Nanobody substitutions on the helical face of Ac120

The surface this nanobody covered on Ac120, a protein from an unclassified Alphabaculovirus, was mostly helical. It mixed hydrophobic side chains with charged ones, and loop residues lay along its edge. Every structure and binding effect described here was a model prediction, and experiments might show something different.

The target sequence: MNRSVERKEAVYLAQTFEAIGYISRAIECYTMAINFSSDANHNDIEMYKQKILDLRAKKMGESKKQQRNLNSFVLIR

The starting nanobody: QVQLVESGGGLVQAGGSLRLSCAASRSNFRVLLMGWYRQAPGKQRELVADIFSTGRTKYADSVKGRFTIARDNAKNTAYLQMNSLKPEDTAVYYCNAVIRGGGIIMLWGQGTQVTVSS

The two are predicted to dock like this:
């Protein structure tokens, strides 16, 4: 089933969490984006997979750093 | 302008229950995520539970089976039912939402104290 709206919303959430440094939450959201994708979205799926790999590598490097607290955050479209 | 309106909380005996509510003030926005984090004195803020627009829920391991999150999309409101409360659940609980309108905004509530006495 092609769930384009759910896929796009998951990407928005992933980008939001990535921007505020919530790496594990961003990975969860890119995984959701893959789950809402179909074969017609092959290039997008590969991009989401690459984002997850990059974020996992970043998380390993950041396991030695403090997590920042953020109150509010606005992303530019 | 979107704001989160929180309610619920308070003092309760161990084993008791509380229900928290969090409402987004504007109905014309798409609410992608709603949930709660909590922070006890001297500790880092931690996720308690959230619910995505996709219907997916996530719970902290320490609250699974005791807490239930639900949302009412017609009211843009989330509810956190907290059962079998323990002293370890004592914290300030912060509503969190991610909202899509003209852009994407992450919002935090002002926080609600929950105190569980033994």
């Amino acid at each position: 089933m092609n769930r384009s709206v759910e896929r796009k919303e998951a990407v928005y959430l992933a980008q939001t969490f990535e921007a505020i440094g919530y790496i594990s939450r961003a990975i969860e959201c890119y995984t959701m984006a893959i789950n809402f994708s179909s074969d017609a979205n092959h290039n997008d799926i590969e991009m989401y997979k690459q984002k997850i790999l990059d974020l996992r590598a970043k998380k390993m490097g950041e396991s030695k750093k403090q997590q920042r607290n953020l109150n509010s955050f606005v992303l530019i479209r | 302008q979107v704001q989160l309106v929180e309610s619920g909380g308070g003092l309760v005996q161990a084993g008791g229950s509380l229900r928290l509510s969090c409402a987004a003030s504007r109905s014309n926005f798409r609410v992608l995520l709603m949930g709660w984090y909590r922070q006890a004195p001297g500790k880092q803020r931690e996720l308690v539970a959230d619910i995505f627009s996709t219907g997916r829920t996530k719970y902290a391991d320490s609250v699974k089976g005791r807490f239930t999150i639900a949302r009412d999309n017609a009211k843009n409101t989330a509810y956190l039912q907290m059962n079998s409360l323990k002293p370890e659940d004592t914290a300030v609980y912060y509503c969190n939402a991610v909202i899509r309108g003209g852009g994407i905004i992450m919002l935090w509530g002002q926080g609600t104290q929950v105190t569980v006495s033994s």

Numbering runs sequentially along each chain and follows no antibody scheme. Each variant was made from the best design so far, the incumbent, and compared with it. Substituted residues belong to the binder, and the residues they touch belong to the target.

The first variant had tyrosine in place of Phe52 in CDR2 and glutamate in place of Gly103 in CDR3. Phe52 had packed against the target's Leu13, Cys29 and Met32, while Gly103 only grazed Leu75. With both substitutions, the binder was predicted to bind far more readily, and it became the incumbent. In a shifted pose, Tyr52 kept the old packing, added Phe17 and hydrogen-bonded to Arg25 and Glu28, whereas Glu103 made no steady contact. A hydroxyl-bearing ring plausibly suited this meeting of hydrophobic and charged surfaces, though neither change was tested alone.

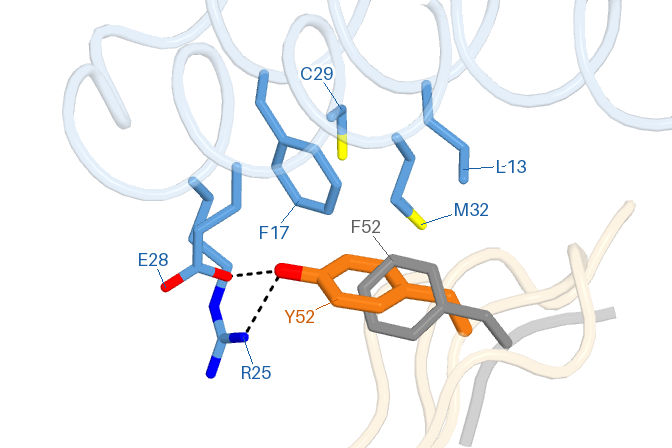
Tyrosine in place of Phe52 near the target's Leu13, Phe17, Arg25, Glu28, Cys29 and Met32, with the old side chain gray, the new one orange and target residues blue. In every panel, a dashed line is a polar contact in that particular model; some don't hold up in repeat predictions, and the text doesn't count them.

Next came histidine in place of Leu32 in CDR1, with methionine in place of Arg56 in CDR2. The leucine had rested on Tyr12, Leu13 and Thr16, and the arginine on Met32. This variant was a weaker binder in the model. Met56 still touched Met32, but His32 lost Thr16, as did the binder's Arg100, which had hydrogen-bonded to it. Loosening around Thr16 may have mattered, but either substitution could have been responsible.

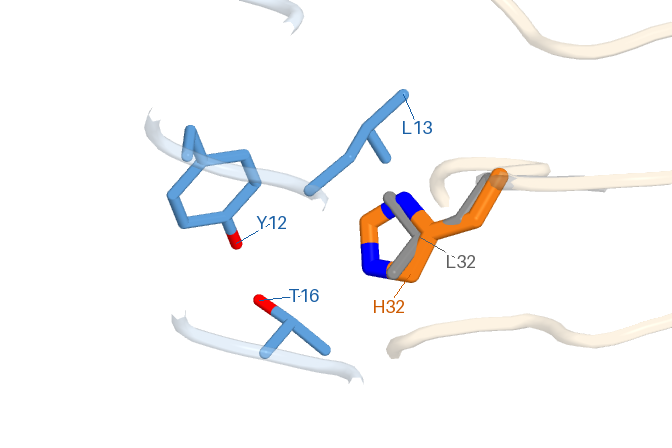
Histidine in place of Leu32, with the target's Tyr12, Leu13 and Thr16.

Proline was then tried in place of Ser53, a CDR2 residue that packed against Glu9 and hydrogen-bonded to it. The substitution severely impaired predicted binding. The pose moved, Pro53 lay against Met32, and the binder's Tyr52 came away from Leu13 and Phe17. Proline cannot donate a hydrogen bond and restricts the backbone, so it probably both removed an anchor and distorted the loop.

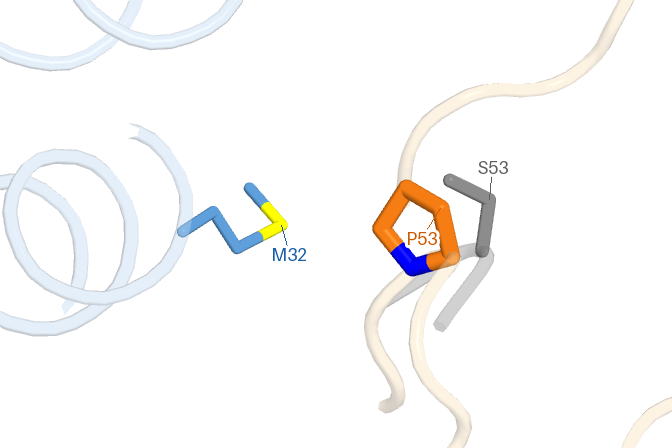
Proline in place of Ser53 near the target's Met32, with the old binder overlaid on the new pose.

Another variant put proline in place of Tyr52, which spanned Leu13, Phe17, Cys29 and Met32 and bonded to Arg25 and Glu28. The binder was now expected to bind far less readily. Pro52 hardly reached Leu13 and Arg25, and the pose changed. Losing the large ring and stiffening the loop likely both contributed.

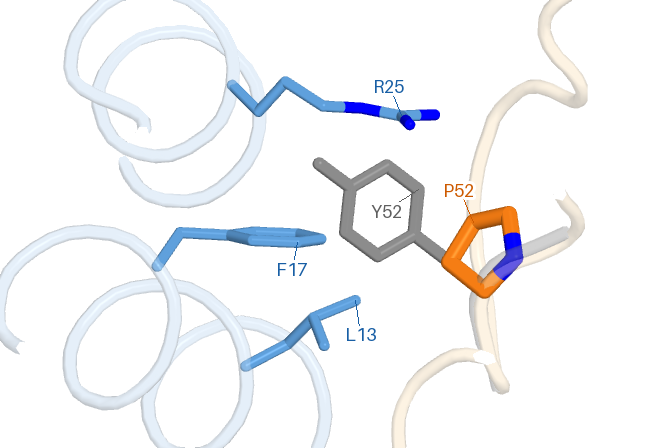
Proline in place of Tyr52 near the target's Leu13, Phe17 and Arg25, with the old binder overlaid on the new pose.

Tyrosine in place of Arg56 altered the side chain lying on the target's Met32. This variant was computed to be a stronger binder and became the incumbent. Tyr56 touched the same methionine, so the contacts alone did not explain the gain. Aromatic rings often pair well with methionine, and this one may have offered a firmer surface than flexible arginine.

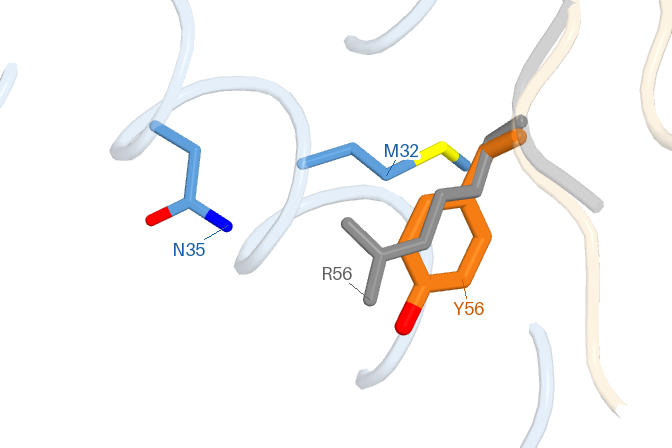
Tyrosine in place of Arg56, with the target's Met32 and Asn35.

Isoleucine went in place of Thr54, a CDR2 residue nestled among Glu9, Ala10, Met32 and Phe36. It impaired binding in the model. Ile54 kept those neighbors and added Leu13, but the binder's Ser53 lost its hydrogen bond to Glu9. The extra bulk may have nudged the loop out of position.

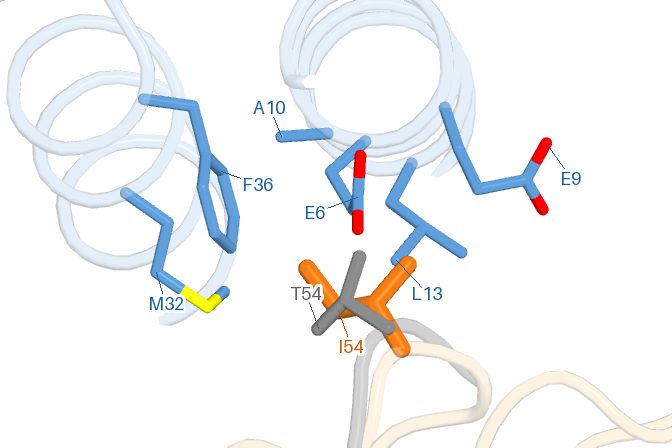
Isoleucine in place of Thr54, with the target's Glu9, Ala10, Leu13, Met32 and Phe36.

Tyrosine in place of Leu32 was paired with glutamate in place of Asp50 in CDR2. Leu32 had touched Leu13, and Asp50 had formed a salt bridge with Arg25. So modified, the binder was predicted to bind much less readily. Tyr32 packed on Tyr12 and Leu13 and hydrogen-bonded to Tyr12, while the binder's Val98 lost Phe17. Glu50 kept the salt bridge but came close to the target's Glu28. Repulsion between those acids and crowding by the new ring were both possible causes.

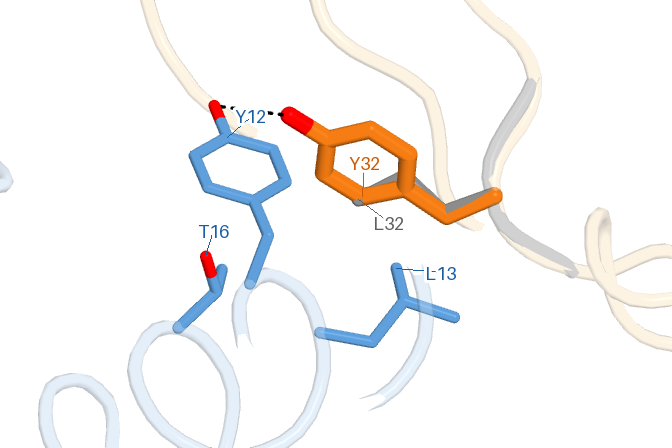
Tyrosine in place of Leu32 near the target's Tyr12, Leu13 and Thr16, with the old binder overlaid on the new pose.

In CDR3, threonine was tried in place of Ile104, which lay on Thr16 and Ile20. The variant was about as effective a binder in the model, and the incumbent stayed. Thr104 touched the same residues, suggesting that a smaller, more polar branched side chain could do the job.

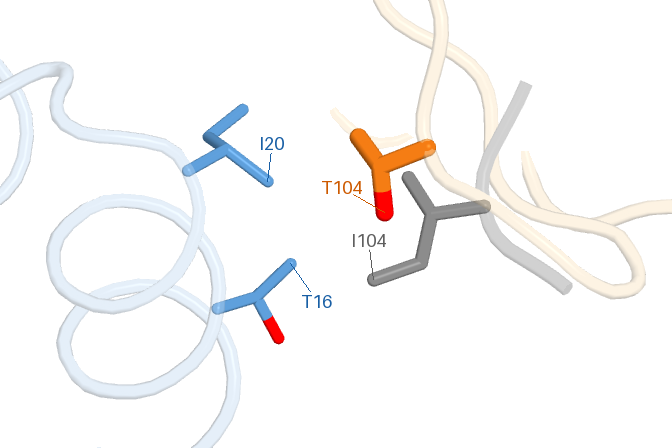
Threonine in place of Ile104, with the target's Thr16 and Ile20.

Further along CDR3, glutamate went in place of Met106, which had packed on the target's loop residue Tyr22. This improved predicted binding, and the variant became the incumbent. Glu106 kept the packing, hydrogen-bonded to Tyr22 and formed a salt bridge with Arg77. The carboxylate apparently engaged polar partners that methionine had left unused.

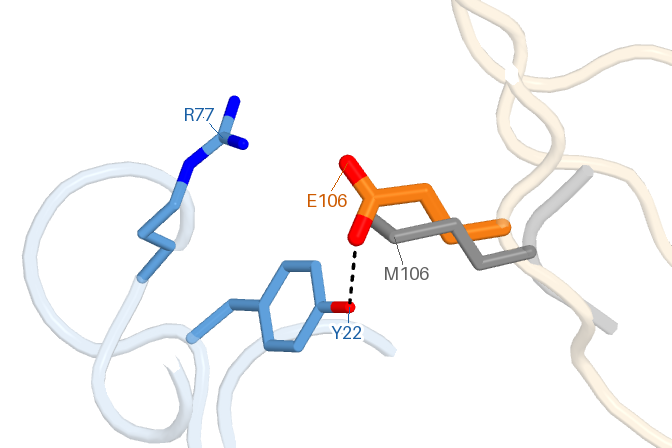
Glutamate in place of Met106, with the target's Tyr22 and Arg77.

Histidine in place of Leu32 returned, now with arginine in place of Lys58 in CDR2. The leucine had touched Leu13, and the lysine had formed a salt bridge with Glu28. The binder was computed to bind far less readily. His32 packed on Tyr12 and Leu13, while Arg58 kept the bridge but approached the target's Arg25. Repulsion between the arginines may have added to any cost of the histidine.

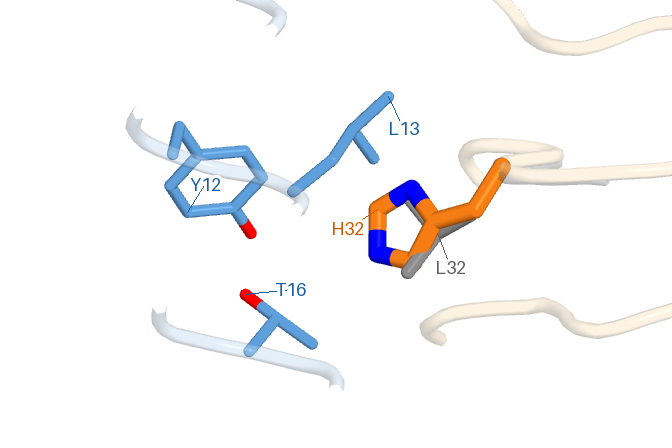
Histidine in place of Leu32, beside the target's Tyr12, Leu13 and Thr16.

Serine in place of Thr54 removed a methyl group from the residue set among Glu9, Ala10, Met32 and Phe36. The variant was a weaker binder by prediction. Ser54 touched only Glu9, which suggested that the methyl had helped fill a small hydrophobic hollow.

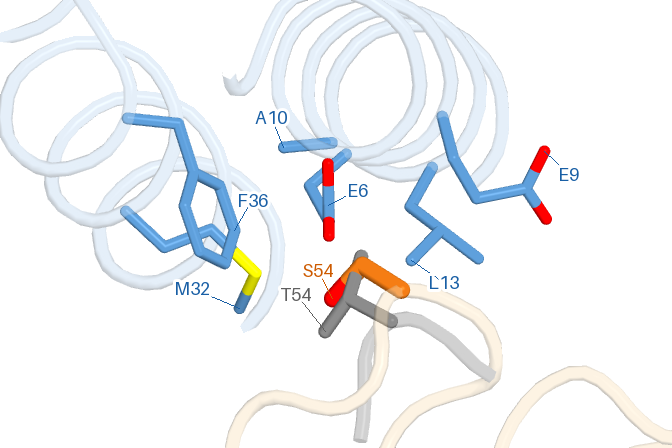
Serine in place of Thr54, with the target's Glu9, Ala10, Met32 and Phe36.

Glutamine in place of Thr54 brought a longer side chain to the same site. It greatly impaired modelled binding. Gln54 also kept only Glu9, probably because its long, polar shape fitted poorly against Ala10, Met32 and Phe36.

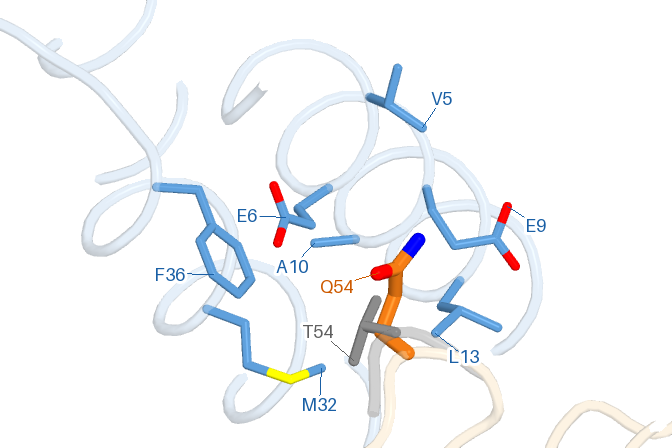
Glutamine in place of Thr54, with the target's Glu9, Ala10, Met32 and Phe36.

Glutamate in place of Ser53 was combined with tryptophan in place of Thr54, changing both the hydrogen-bond donor to Glu9 and its neighbor in the hollow. The binder was expected to bind far less readily. Trp54 retained threonine's contacts and reached Leu13, but Glu53 put a negative charge beside Glu9. The pose shifted, and the binder's Tyr52 lost Phe17 and its hydrogen bond to Arg25. Charge, bulk or both could have displaced the loop.

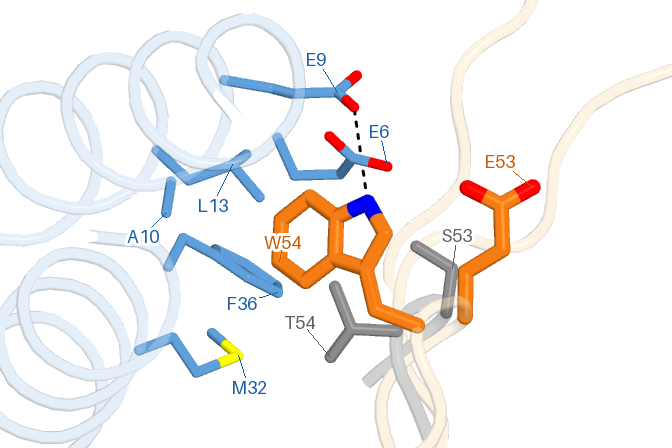
Glutamate in place of Ser53 and tryptophan in place of Thr54 near the target's Glu9, Ala10, Leu13, Met32 and Phe36, with the old binder overlaid on the new pose.

In CDR1, alanine was tried in place of Arg30, which formed a salt bridge with Glu9 and leaned on Tyr12. The variant was a roughly equal binder in the model and was not kept. Ala30 had no steady contact, while the binder's Arg100 gained packing on Tyr12. The salt bridge seemed to be worth little, as is common for those exposed to water.

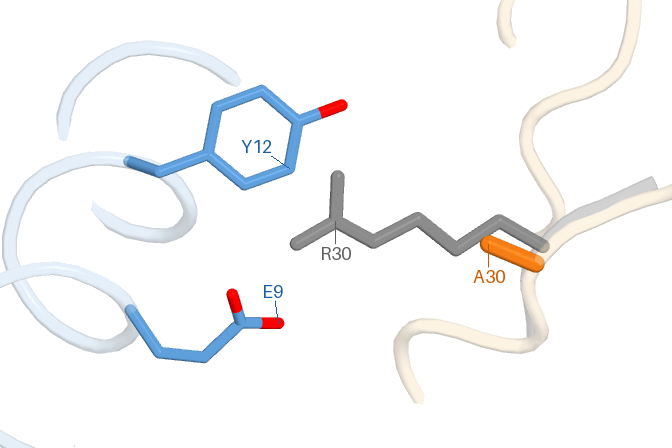
Alanine in place of Arg30, with the target's Glu9 and Tyr12.

Serine went in place of Leu33, a CDR1 residue packed against Phe17 and Arg25. It sharply impaired predicted binding. Ser33 hydrogen-bonded to Arg25, but the packing vanished, along with the bonds from the binder's Tyr52 to Arg25 and Glu28. Leucine had probably both covered the target and helped hold that tyrosine in position.

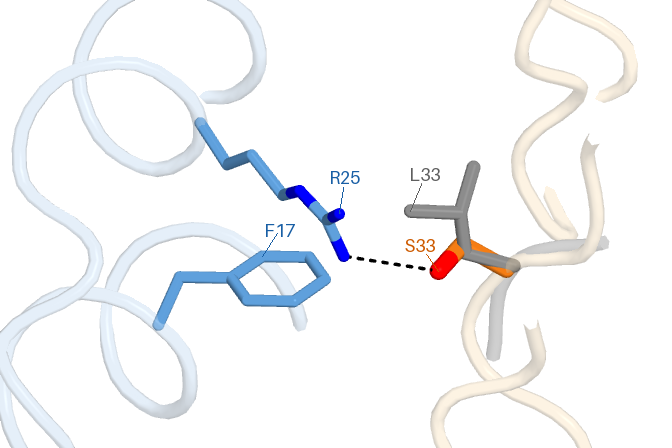
Serine in place of Leu33, with the target's Phe17 and Arg25.

Glutamine in place of Asp50 removed the charge from a partner of Arg25. The binder was predicted to bind much as before, and the incumbent stood. Gln50 hydrogen-bonded to both Arg25 and Glu28. An amide can both accept and donate, which may have made up for the lost salt bridge.

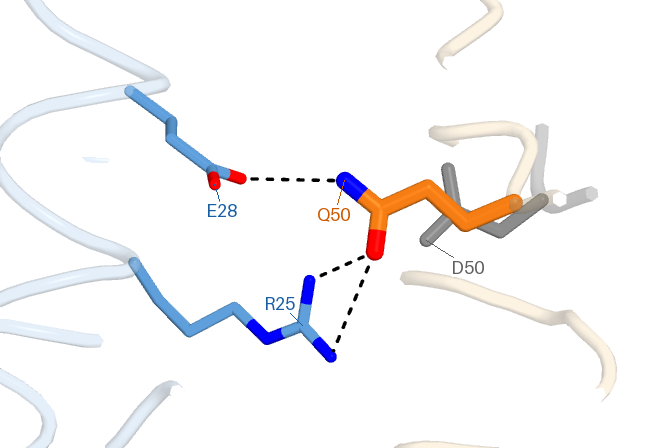
Glutamine in place of Asp50, with the target's Arg25 and Glu28.

Asparagine in place of Leu32 came with phenylalanine in place of Tyr56, at positions touching Leu13 and Met32 respectively. This variant was computed to be a weaker binder. Both contacts survived, although the binder's Tyr52 lost its packing on Arg25 and its Arg100 switched hydrogen-bond partners from Tyr12 to Thr16. A polar amide may have suited Leu13 poorly, but the missing tyrosine hydroxyl could also have mattered.

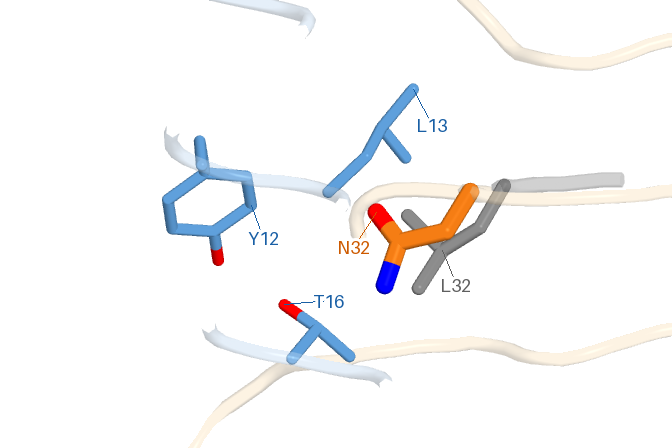
Asparagine in place of Leu32, with the target's Tyr12, Leu13 and Thr16.

Phenylalanine in place of Arg30 set a ring where arginine had met Glu9 and Tyr12. It had little effect on modelled binding and was not carried forward. Phe30 packed on Tyr12 and gave up the salt bridge, again suggesting a tolerant position.

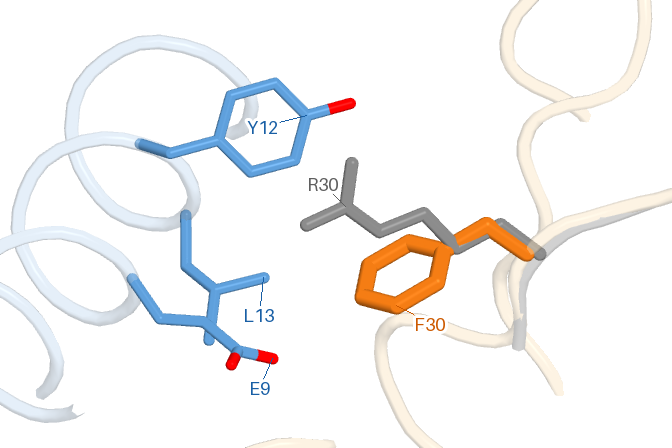
Phenylalanine in place of Arg30, with the target's Glu9, Tyr12 and Leu13.

Tryptophan was tried in place of Glu106, the partner of Tyr22 and Arg77. The binder was now predicted to bind far less readily. The pose shifted, and Trp106 packed on Tyr22 and Phe73 without the hydrogen bond or salt bridge. Added hydrophobic surface appeared to be a poor exchange for those polar links.

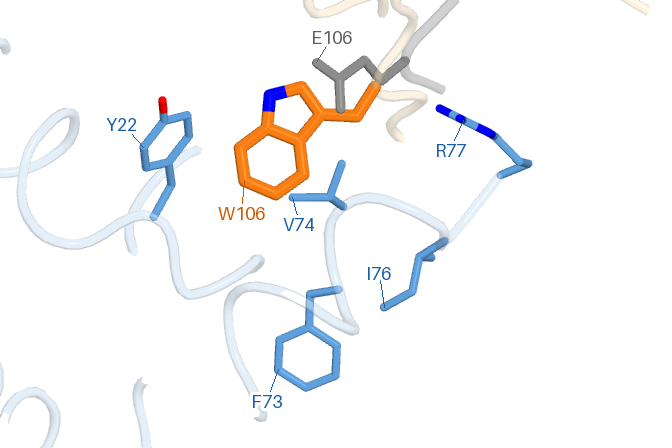
Tryptophan in place of Glu106, with the target's Tyr22, Phe73 and Arg77.

The best design overall carried Tyr52, Tyr56, Glu103 and Glu106. It was predicted to bind far better than the starting nanobody, with a confidently modelled interface.

Its sequence: QVQLVESGGGLVQAGGSLRLSCAASRSNFRVLLMGWYRQAPGKQRELVADIYSTGYTKYADSVKGRFTIARDNAKNTAYLQMNSLKPEDTAVYYCNAVIRGGEIIELWGQGTQVTVSS

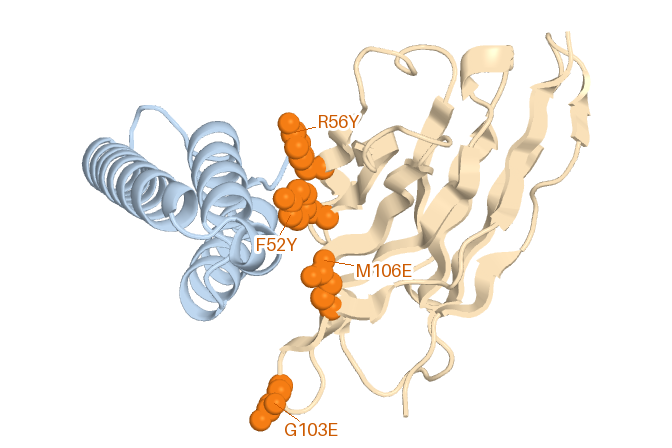
The final complex, with the target pale blue, the binder pale orange and side chains that differ from the start shown as orange spheres.

The predictions favored an interface built around CDR2. At binder position 52, that meant tyrosine covering the target's Leu13, Phe17, Cys29 and Met32 while bonding to Arg25 and Glu28, supported by leucine at 33. They favored serine at 53 for Glu9, compact threonine at 54 for the hollow by Ala10 and Phe36, tyrosine at 56 against Met32, and glutamate at 106 for Tyr22 and Arg77. Leucine at 32 and lysine at 58 looked worth keeping, though they were only ever changed alongside other residues. Positions 30 and 104 tolerated the alternatives tried, and 50 accepted a neutral amide.

The models argued against proline at 52 or 53, a larger or smaller residue at 54, a small polar one at 33 and a bulky ring at 106. Less certainly, since the evidence came from paired substitutions, they disfavored bringing like charges close to the target's Glu9, Arg25 or Glu28.